# A minibinder on the loops and strands of a cupin domain

Let's begin with the surface our binder covers. The target is a cupin type-2 domain-containing protein from Bacteroidota, and the patch consists of a proline-rich loop, the strands beside it and some neighboring loops. It mixes nonpolar side chains with polar and charged ones.

Here is the target: MEVIKNNEGFEAVNSNPSLMRKVVHLDHLMVTIIEFLNGPMEVPDPPHKHVHEQITYVAAGSLKFFIEDREYLLQEGDVFKVASNLNHSIQTLTEYVKLVDSFTPLREDFI

And here is the starting minibinder, 69 residues in three helices: QKYKNLSPEERARLREEGMAEARQQAAEALREYAEGKLSKPMAEAAKYWVKEAEKQKSDLDFLDYLLKI

Structure prediction before any mutation:
């Protein structure tokens, strides 16, 4: 219950086996671990925004991070932040990318 | 699948609503780009994903695809 092992809890996002996500949450904190398994992407993901604040750690691979009118190149070990309601997206640059996302408040749409 | 238990008519209605929302979001992204508030790759991505969603062959495939994005 308090521990989720590395090999537990991954589910395909929207039935896409190339996008696996594990969602872990308490009452006010959410962490997701998301694996992109079939990169690189030809185009960025659809831009989106949400009220939730987000901090993301790049656990593996490389990607472009887009936020508002800005673009950054990130690699393993880098961190990015998304304040509430800013437009953002990513584009993976390697076959495998692993991100650790944290959110508050909870992304209820992930549960 | 989240949508597998819906009737074909309900799937078709949700597809129409999803496409309208996607097109509105792409139009907003293009306006933000023109105002210097959004990067060009993000504006182009918004347009690209609307066109990919339009190509989905069945309403079920569309709804599953929309959840991907």
């Amino acid at each position: 219950m308090e521990v989720i092992k590395n090999n537990e809890g991954f589910e395909a996002v929207n039935s896409n086996p190339s996008l696996m996500r594990k969602v872990v949450h308490l009452d006010h904190l959410m962490v997701t671990i998301i694996e992109f398994l079939n990169g690189p992407m030809e185009v960025p993901d659809p831009p989106h925004k949400h009220v939730h604040e987000q901090i993301t750690y790049v656990a593996a691979g490389s990607l472009k991070f887009f936020i508002e009118d800005r673009e950054y190149l990130l690699q393993e070990g880098d961190v990015f932040k998304v304040a509430s309601n800013l437009n953002h997206s990513i584009q993976t640059l390697t076959e495998y990318v692993k991100l650790v996302d944290s959110f508050t408040p909870l992304r209820e749409d992930f549960i | 699948q989240k949508y597998k238990n819906l009737s074909p008519e309900e799937r078709a209605r949700l597809r129409e609503e999803g496409m309208a929302e996607a097109r509105q979001q792409a139009a907003e992204a293009l306006r933000e780009y023109a105002e210097g508030k959004l990067s060009k790759p993000m504006a182009e991505a918004a347009k690209y994903w609307v066109k990919e969603a339009e190509k989905q062959k069945s309403d079920l495939d569309f709804l599953d695809y929309l959840l991907k994005i």

Every structure and binding effect I describe is computed, and none is measured. We compare each design with the best one so far, which I call the template. Edits always refer to the binder.

## The loop and helix facing the target's strands

If the binder takes S39V, its complex with the target is predicted to form more readily. The binder's Ser39, in the loop before helix 2, rests against the target's Asp69 and shares a backbone hydrogen bond with its Glu68. Valine keeps both and also reaches the target's Phe66. Covering that aromatic ring plausibly outweighs two losses elsewhere: the hydrogen bond from binder Glu32 to target Asn87, and the contact of binder Trp49 with target Val43. This design becomes the template.

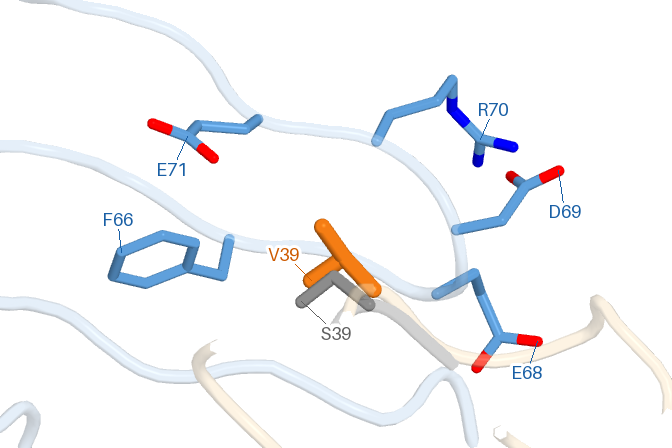
S39V is shown near the target's Phe66, Glu68 and Asp69, with the old side chain gray, the new one orange and target residues blue. In every panel, a dashed line is a polar contact in that particular model; only those that persist from model to model count as bonds in the text.

Swap in P41V and A45M together, and we end up with a far weaker predicted binder. In the template, these helix 2 residues lie against the target, Pro41 on its Phe66 and Ala45 on its Pro44. The variant cannot be placed reliably, so we have no new contacts to read. Methionine may crowd a space suited to alanine, but we cannot separate the edits.

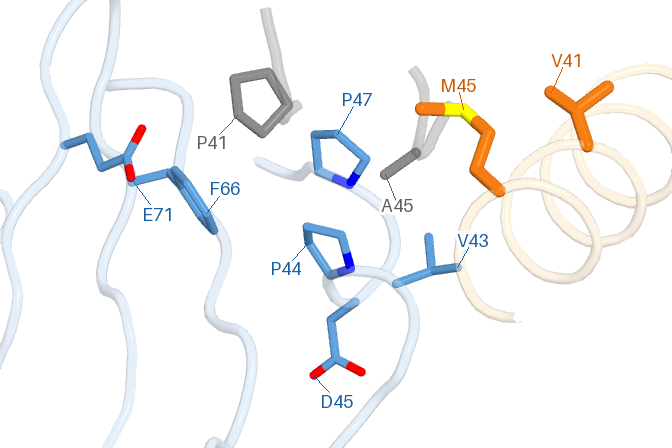
P41V and A45M are laid onto the template's pose, near the target's Val43, Pro44 and Phe66.

The M42T variant's predicted affinity sinks far below the template's. The binder's Met42 reaches from helix 2 to where the target's loop meets its strands, touching Pro47, Phe66, Ile67, Glu68, Asn87, His88 and Ser89. With threonine, no dependable arrangement emerges. A short, branched, polar side chain presumably cannot fill the space that methionine occupies.

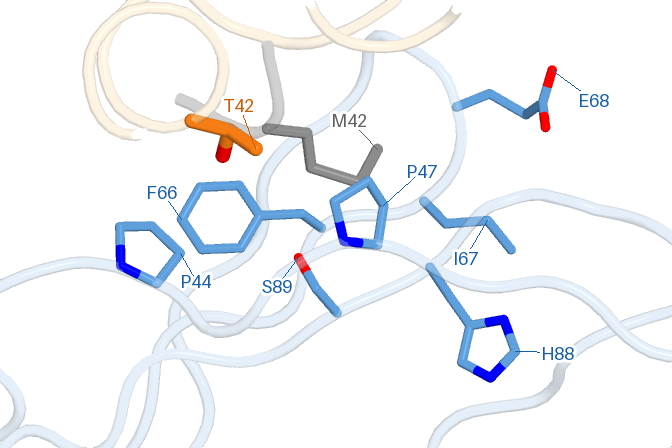
M42T appears among target residues including Pro47, Phe66, His88 and Ser89.

For V39F, the forecast is a large loss of affinity. The binder's Val39 fits against the target's Phe66 and Asp69 while its backbone bonds to Glu68 between them. Phenylalanine leaves the docking uncertain. Taking serine, valine and phenylalanine together, I infer that this spot rewards a little nonpolar bulk but lacks room for a ring.

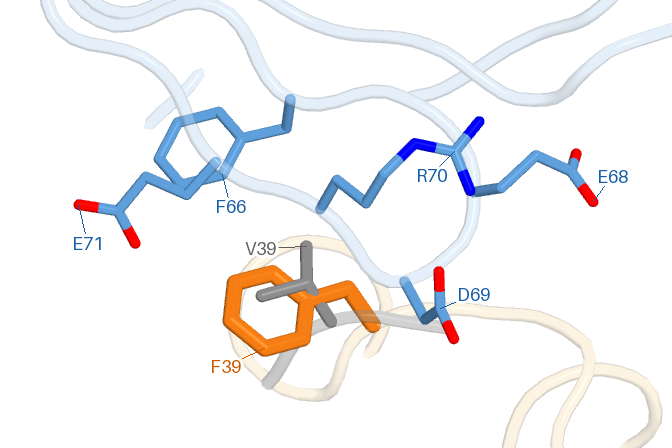
V39F is drawn beside the target's Phe66, Glu68 and Asp69.

According to the model, P41I severely impairs recognition of the target. The binder's Pro41 sits on the target's Phe66, and with isoleucine there is no trustworthy complex to inspect. This time the edit stands alone, so the loss belongs to position 41. Proline's compact ring suits an aromatic face, and its restricted backbone may help set up the start of helix 2.

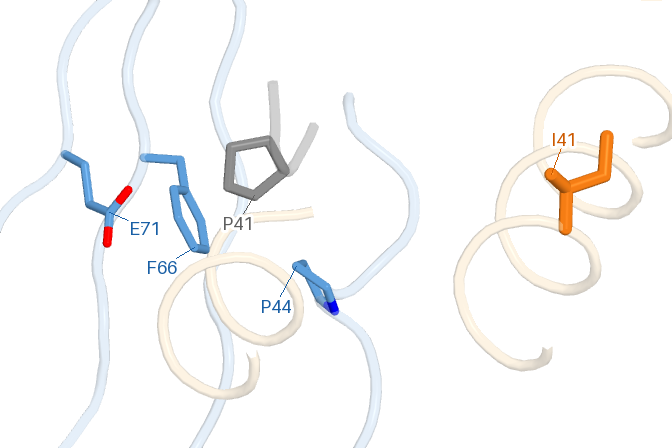
P41I is overlaid on the template's pose, with the target's Pro44, Phe66 and Glu71.

## The connecting loop and the binder's tail

If we make K37Y and L67M together, the complex is expected to form much less readily. Both original residues make hydrogen bonds through their backbones: Lys37, in the loop, to the target's Asp69, and Leu67, in helix 3, to the target's Asn14, which it also leans on. The variant has no settled placement. Backbone bonds could in principle survive either edit, so these contacts do not explain the loss or tell us which edit causes it.

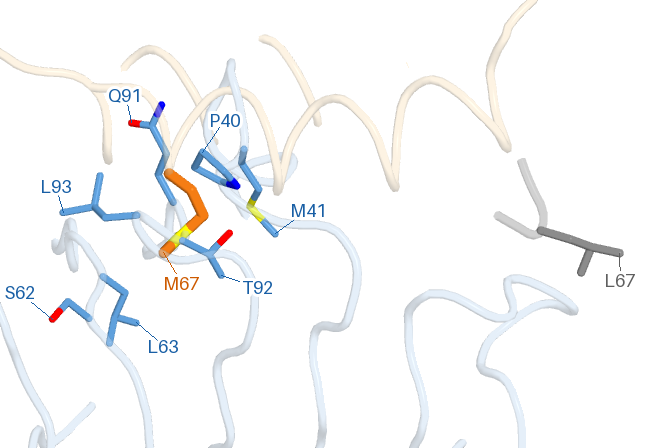
L67M is laid onto the template's pose, with target residues including Pro40, Met41, Leu63 and Leu93.

Put in I69R, and the binder comes out stronger in the prediction. In the template, the binder's terminal Ile69 only grazes the target's Asn14. Arginine brushes both that residue and the target's Asp109, so charge attraction may help, although no salt bridge appears. Elsewhere, binder Glu32 regains its hydrogen bond to target Asn87, and binder Asp61 now touches target Asn14 and bonds to the adjacent Ser15. Binder Leu67 loses its backbone bond to target Asn14. The benefit may therefore be partly indirect. We carry I69R forward alongside S39V.

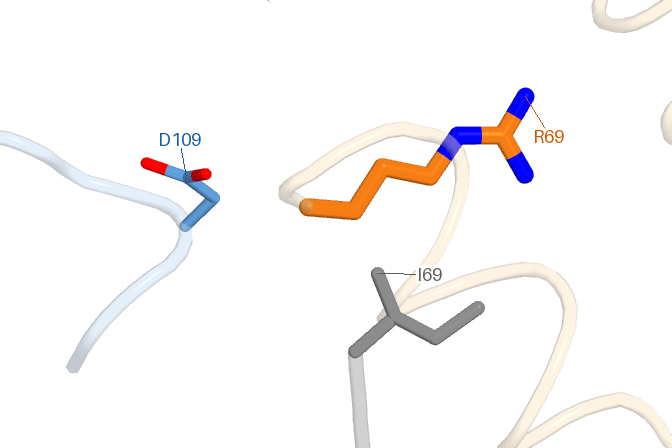
I69R is shown with the target's Asp109, the old binder laid onto the new pose.

## Helix 2, between the proline-rich loop and the strands

The A46T variant's computed affinity falls far below that of our new template. The binder's Ala46 sets its methyl group against the target's Pro47, whereas threonine yields no convincing bound structure. The helix probably approaches too closely here to accept a branched side chain, and threonine is also less comfortable in a helix than alanine.

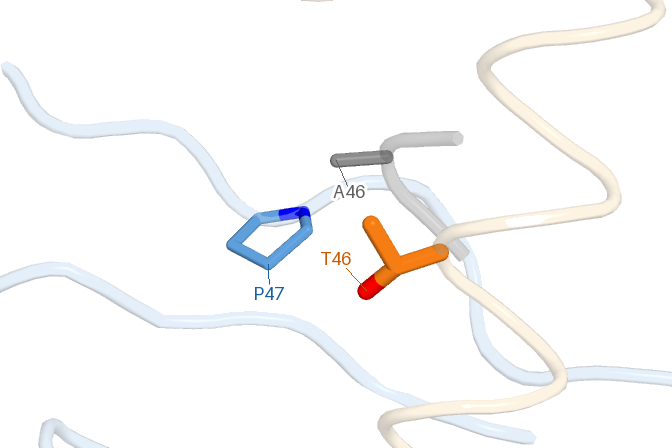
A46T is drawn next to the target's Pro47.

On M42L, the prediction is a steep drop in affinity. Methionine spans the target's Pro47 and the strands carrying Phe66 and His88, while the leucine variant finds no clear seat. Because leucine is nonpolar and similar in size, this suggests that shape matters: its forked side chain may be unable to follow methionine's slender, flexible path.

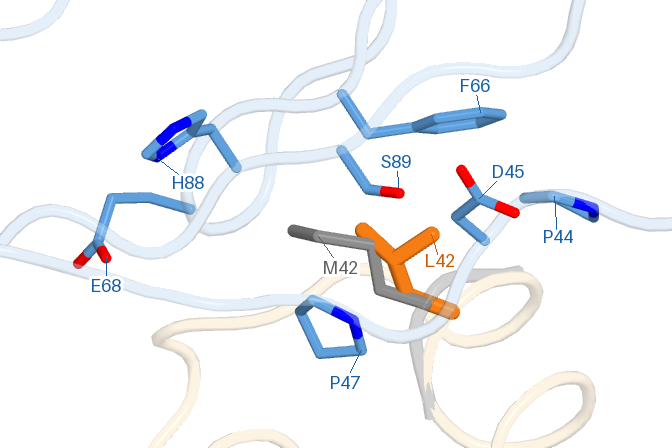
M42L appears with target residues including Pro47, Phe66, Glu68 and His88.

In the model, M42H greatly weakens recognition of the target. Here we do have contacts to compare. Histidine still touches the target's Pro47, Phe66, His88 and Ser89, and adds hydrogen bonding to that serine, but gives up the target's Ile67, Glu68 and Asn87. Binder Val39 also picks up target Arg70, and binder Trp49 picks up target Val43. Apparently these additions cannot replace methionine's broader fit.

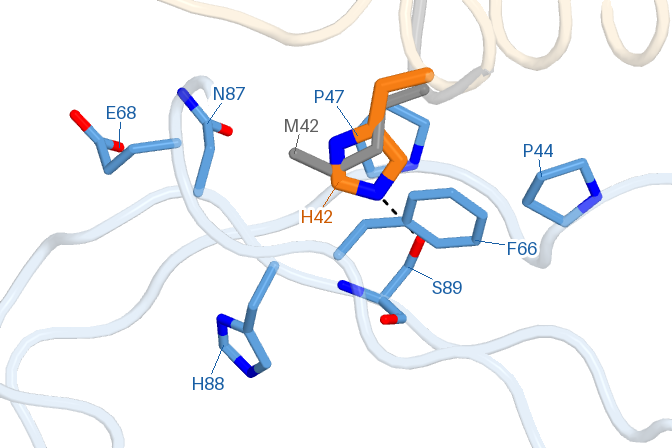
M42H is shown among the target's Pro47, Phe66, Asn87, His88 and Ser89.

If the edit is M42V, the modelled complex forms far less readily. Valine touches only the target's Pro44, Pro47 and Phe66, losing methionine's reach to the His88 strand. Other contacts shift too. The binder's Val39, Ala45 and Trp49 gain partners, but its Glu28 loses a salt bridge to target Lys49, its Leu38 leaves target Glu68, and its Ala46 leaves target Pro47. A shorter side chain here seems to change how the whole binder sits.

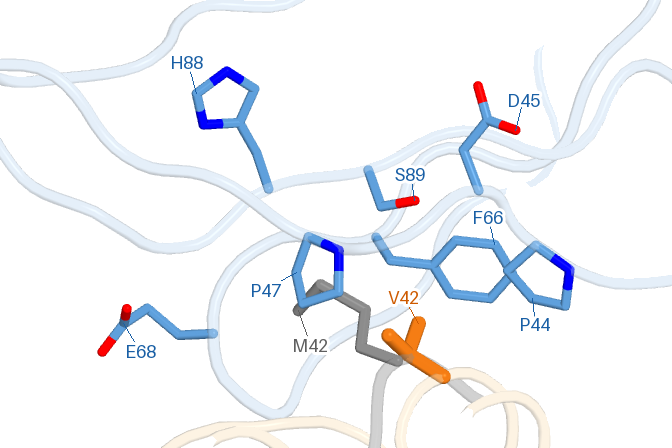
M42V is drawn with target residues including Pro44, Pro47 and Phe66.

## Helix 3 and the proline-rich loop

Swap in L66M, and we get a weaker predicted binder. The binder's Leu66, in helix 3, rests on the target's Pro46. Methionine makes no consistent contact with the target, and the neighboring binder Tyr65 loses its backbone hydrogen bond to target Asn14. The flexibility that seems useful at position 42 may leave this side chain poorly seated.

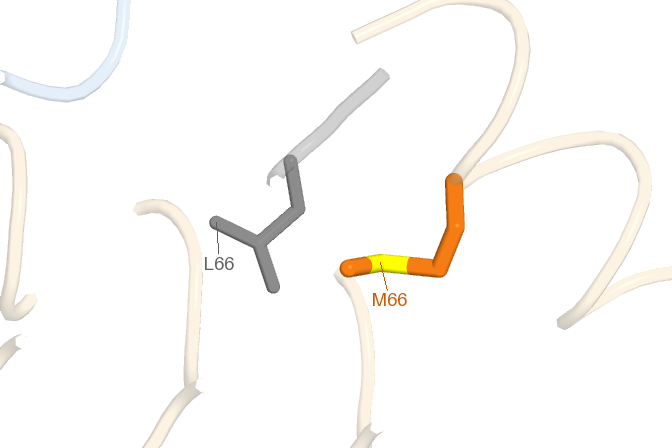
L66M is shown with the old binder laid onto the new pose and no target residue near enough to draw.

With K47Q and L66V together, predicted affinity rises above the template's. Binder position 47, in helix 2, has no lasting target contact as either lysine or glutamine. Valine at 66 only skims the target's Pro46, where leucine sits more fully. Meanwhile, binder Trp49 gains contact with target Val43 and binder Asp61 settles against target Ser15, although binder Tyr65 again loses its backbone bond to target Asn14. That loss alone therefore cannot explain the L66M result. Compact valine may let its neighbors settle, or removing lysine's charge may help, and we cannot credit either edit alone. Both enter the template.

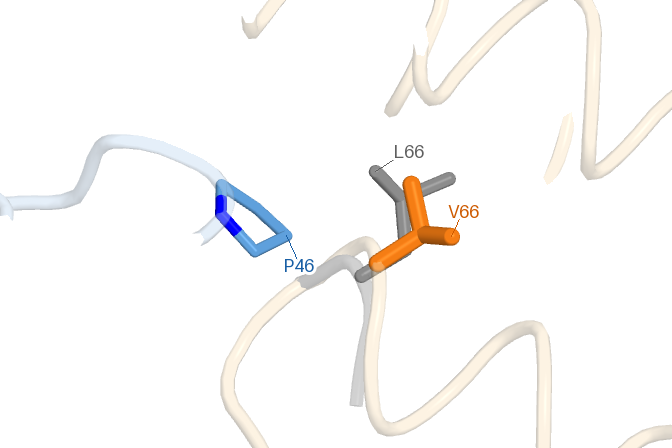
L66V is drawn beside the target's Pro46.

## Around the rim of the interface

For L38E, the expected result is a large affinity loss. The binder's Leu38, in the connecting loop, lies against the target's Glu68 and Asn87. With glutamate, the binding geometry is unresolved. The edit removes nonpolar surface and would bring a negative charge near the target's Glu68 and Asp69, so repulsion is a reasonable suspect.

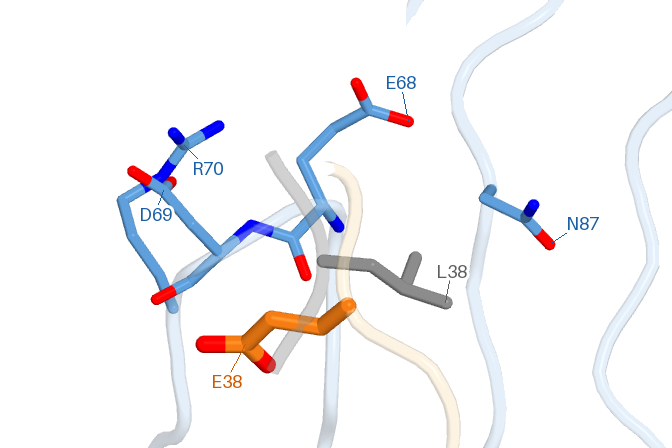
L38E is laid onto the template's pose, near the target's Glu68, Asp69, Arg70 and Asn87.

By the model's account, Y48F probably leaves recognition of the target about the same. The binder's Tyr48, in helix 2, covers the target's Val43, and phenylalanine does likewise. The ring seems to supply the contact, with little help from the hydroxyl. The template keeps its tyrosine.

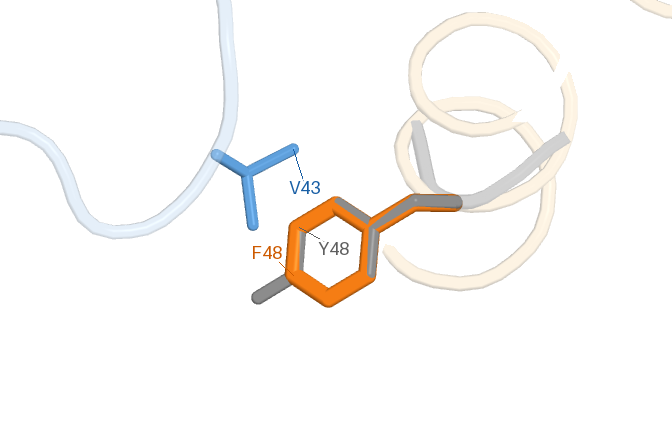
Y48F appears next to the target's Val43.

If the binder takes P41D and D61H, its complex is predicted to form far less readily. In the template, binder Pro41 meets target Phe66, while binder Asp61, in helix 3, touches target Asn14 and Ser15 and hydrogen-bonds to the serine. The variant gives no reliable placement. Aspartate would put a charge against an aromatic ring, and histidine might disturb the serine bond. Either or both could be responsible, and neither is kept.

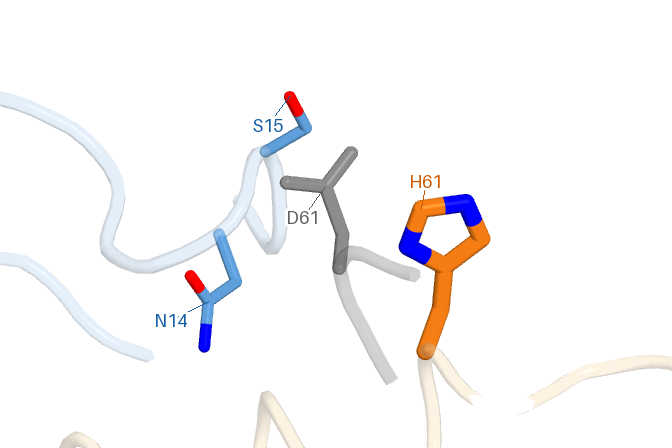
D61H is shown with the target's Asn14 and Ser15.

## The whole interface

The best design carries S39V, K47Q, L66V and I69R. It is predicted to bind far better than the start, and its interface is modelled with confidence.

Here is its sequence: QKYKNLSPEERARLREEGMAEARQQAAEALREYAEGKLVKPMAEAAQYWVKEAEKQKSDLDFLDYVLKR

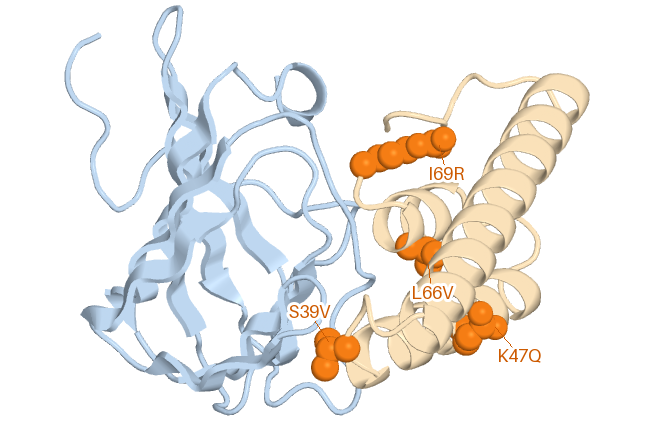
The whole complex has the target in pale blue and the binder in pale orange, with side chains that differ from the start as orange spheres.

So what does this target want? At the center, the predictions favor a long, flexible methionine at binder position 42, reaching between the target's Pro47, Phe66 and His88. Around it they favor compact side chains: valine at 39 and proline at 41 against target Phe66, and alanine at 46 against target Pro47. Alanine may also suit 45, though its only edit comes in a pair. Leucine suits 38, and either tyrosine or phenylalanine serves at 48.

Farther out, the best design sets its Trp49, Tyr65 and Lys68 along the proline-rich loop, its Glu28 against target Lys49, and its Asp61 against target Ser15, though none of these is edited alone. Arginine is favored at binder position 69, and glutamine at 47 with valine at 66 is favored as a pair.

The predictions argue against replacing the binder's Met42, even with leucine, or giving up its Pro41. They also disfavor a large ring at 39, threonine at 46, methionine at 66, and a negative charge at 38 beside the target's acidic loop.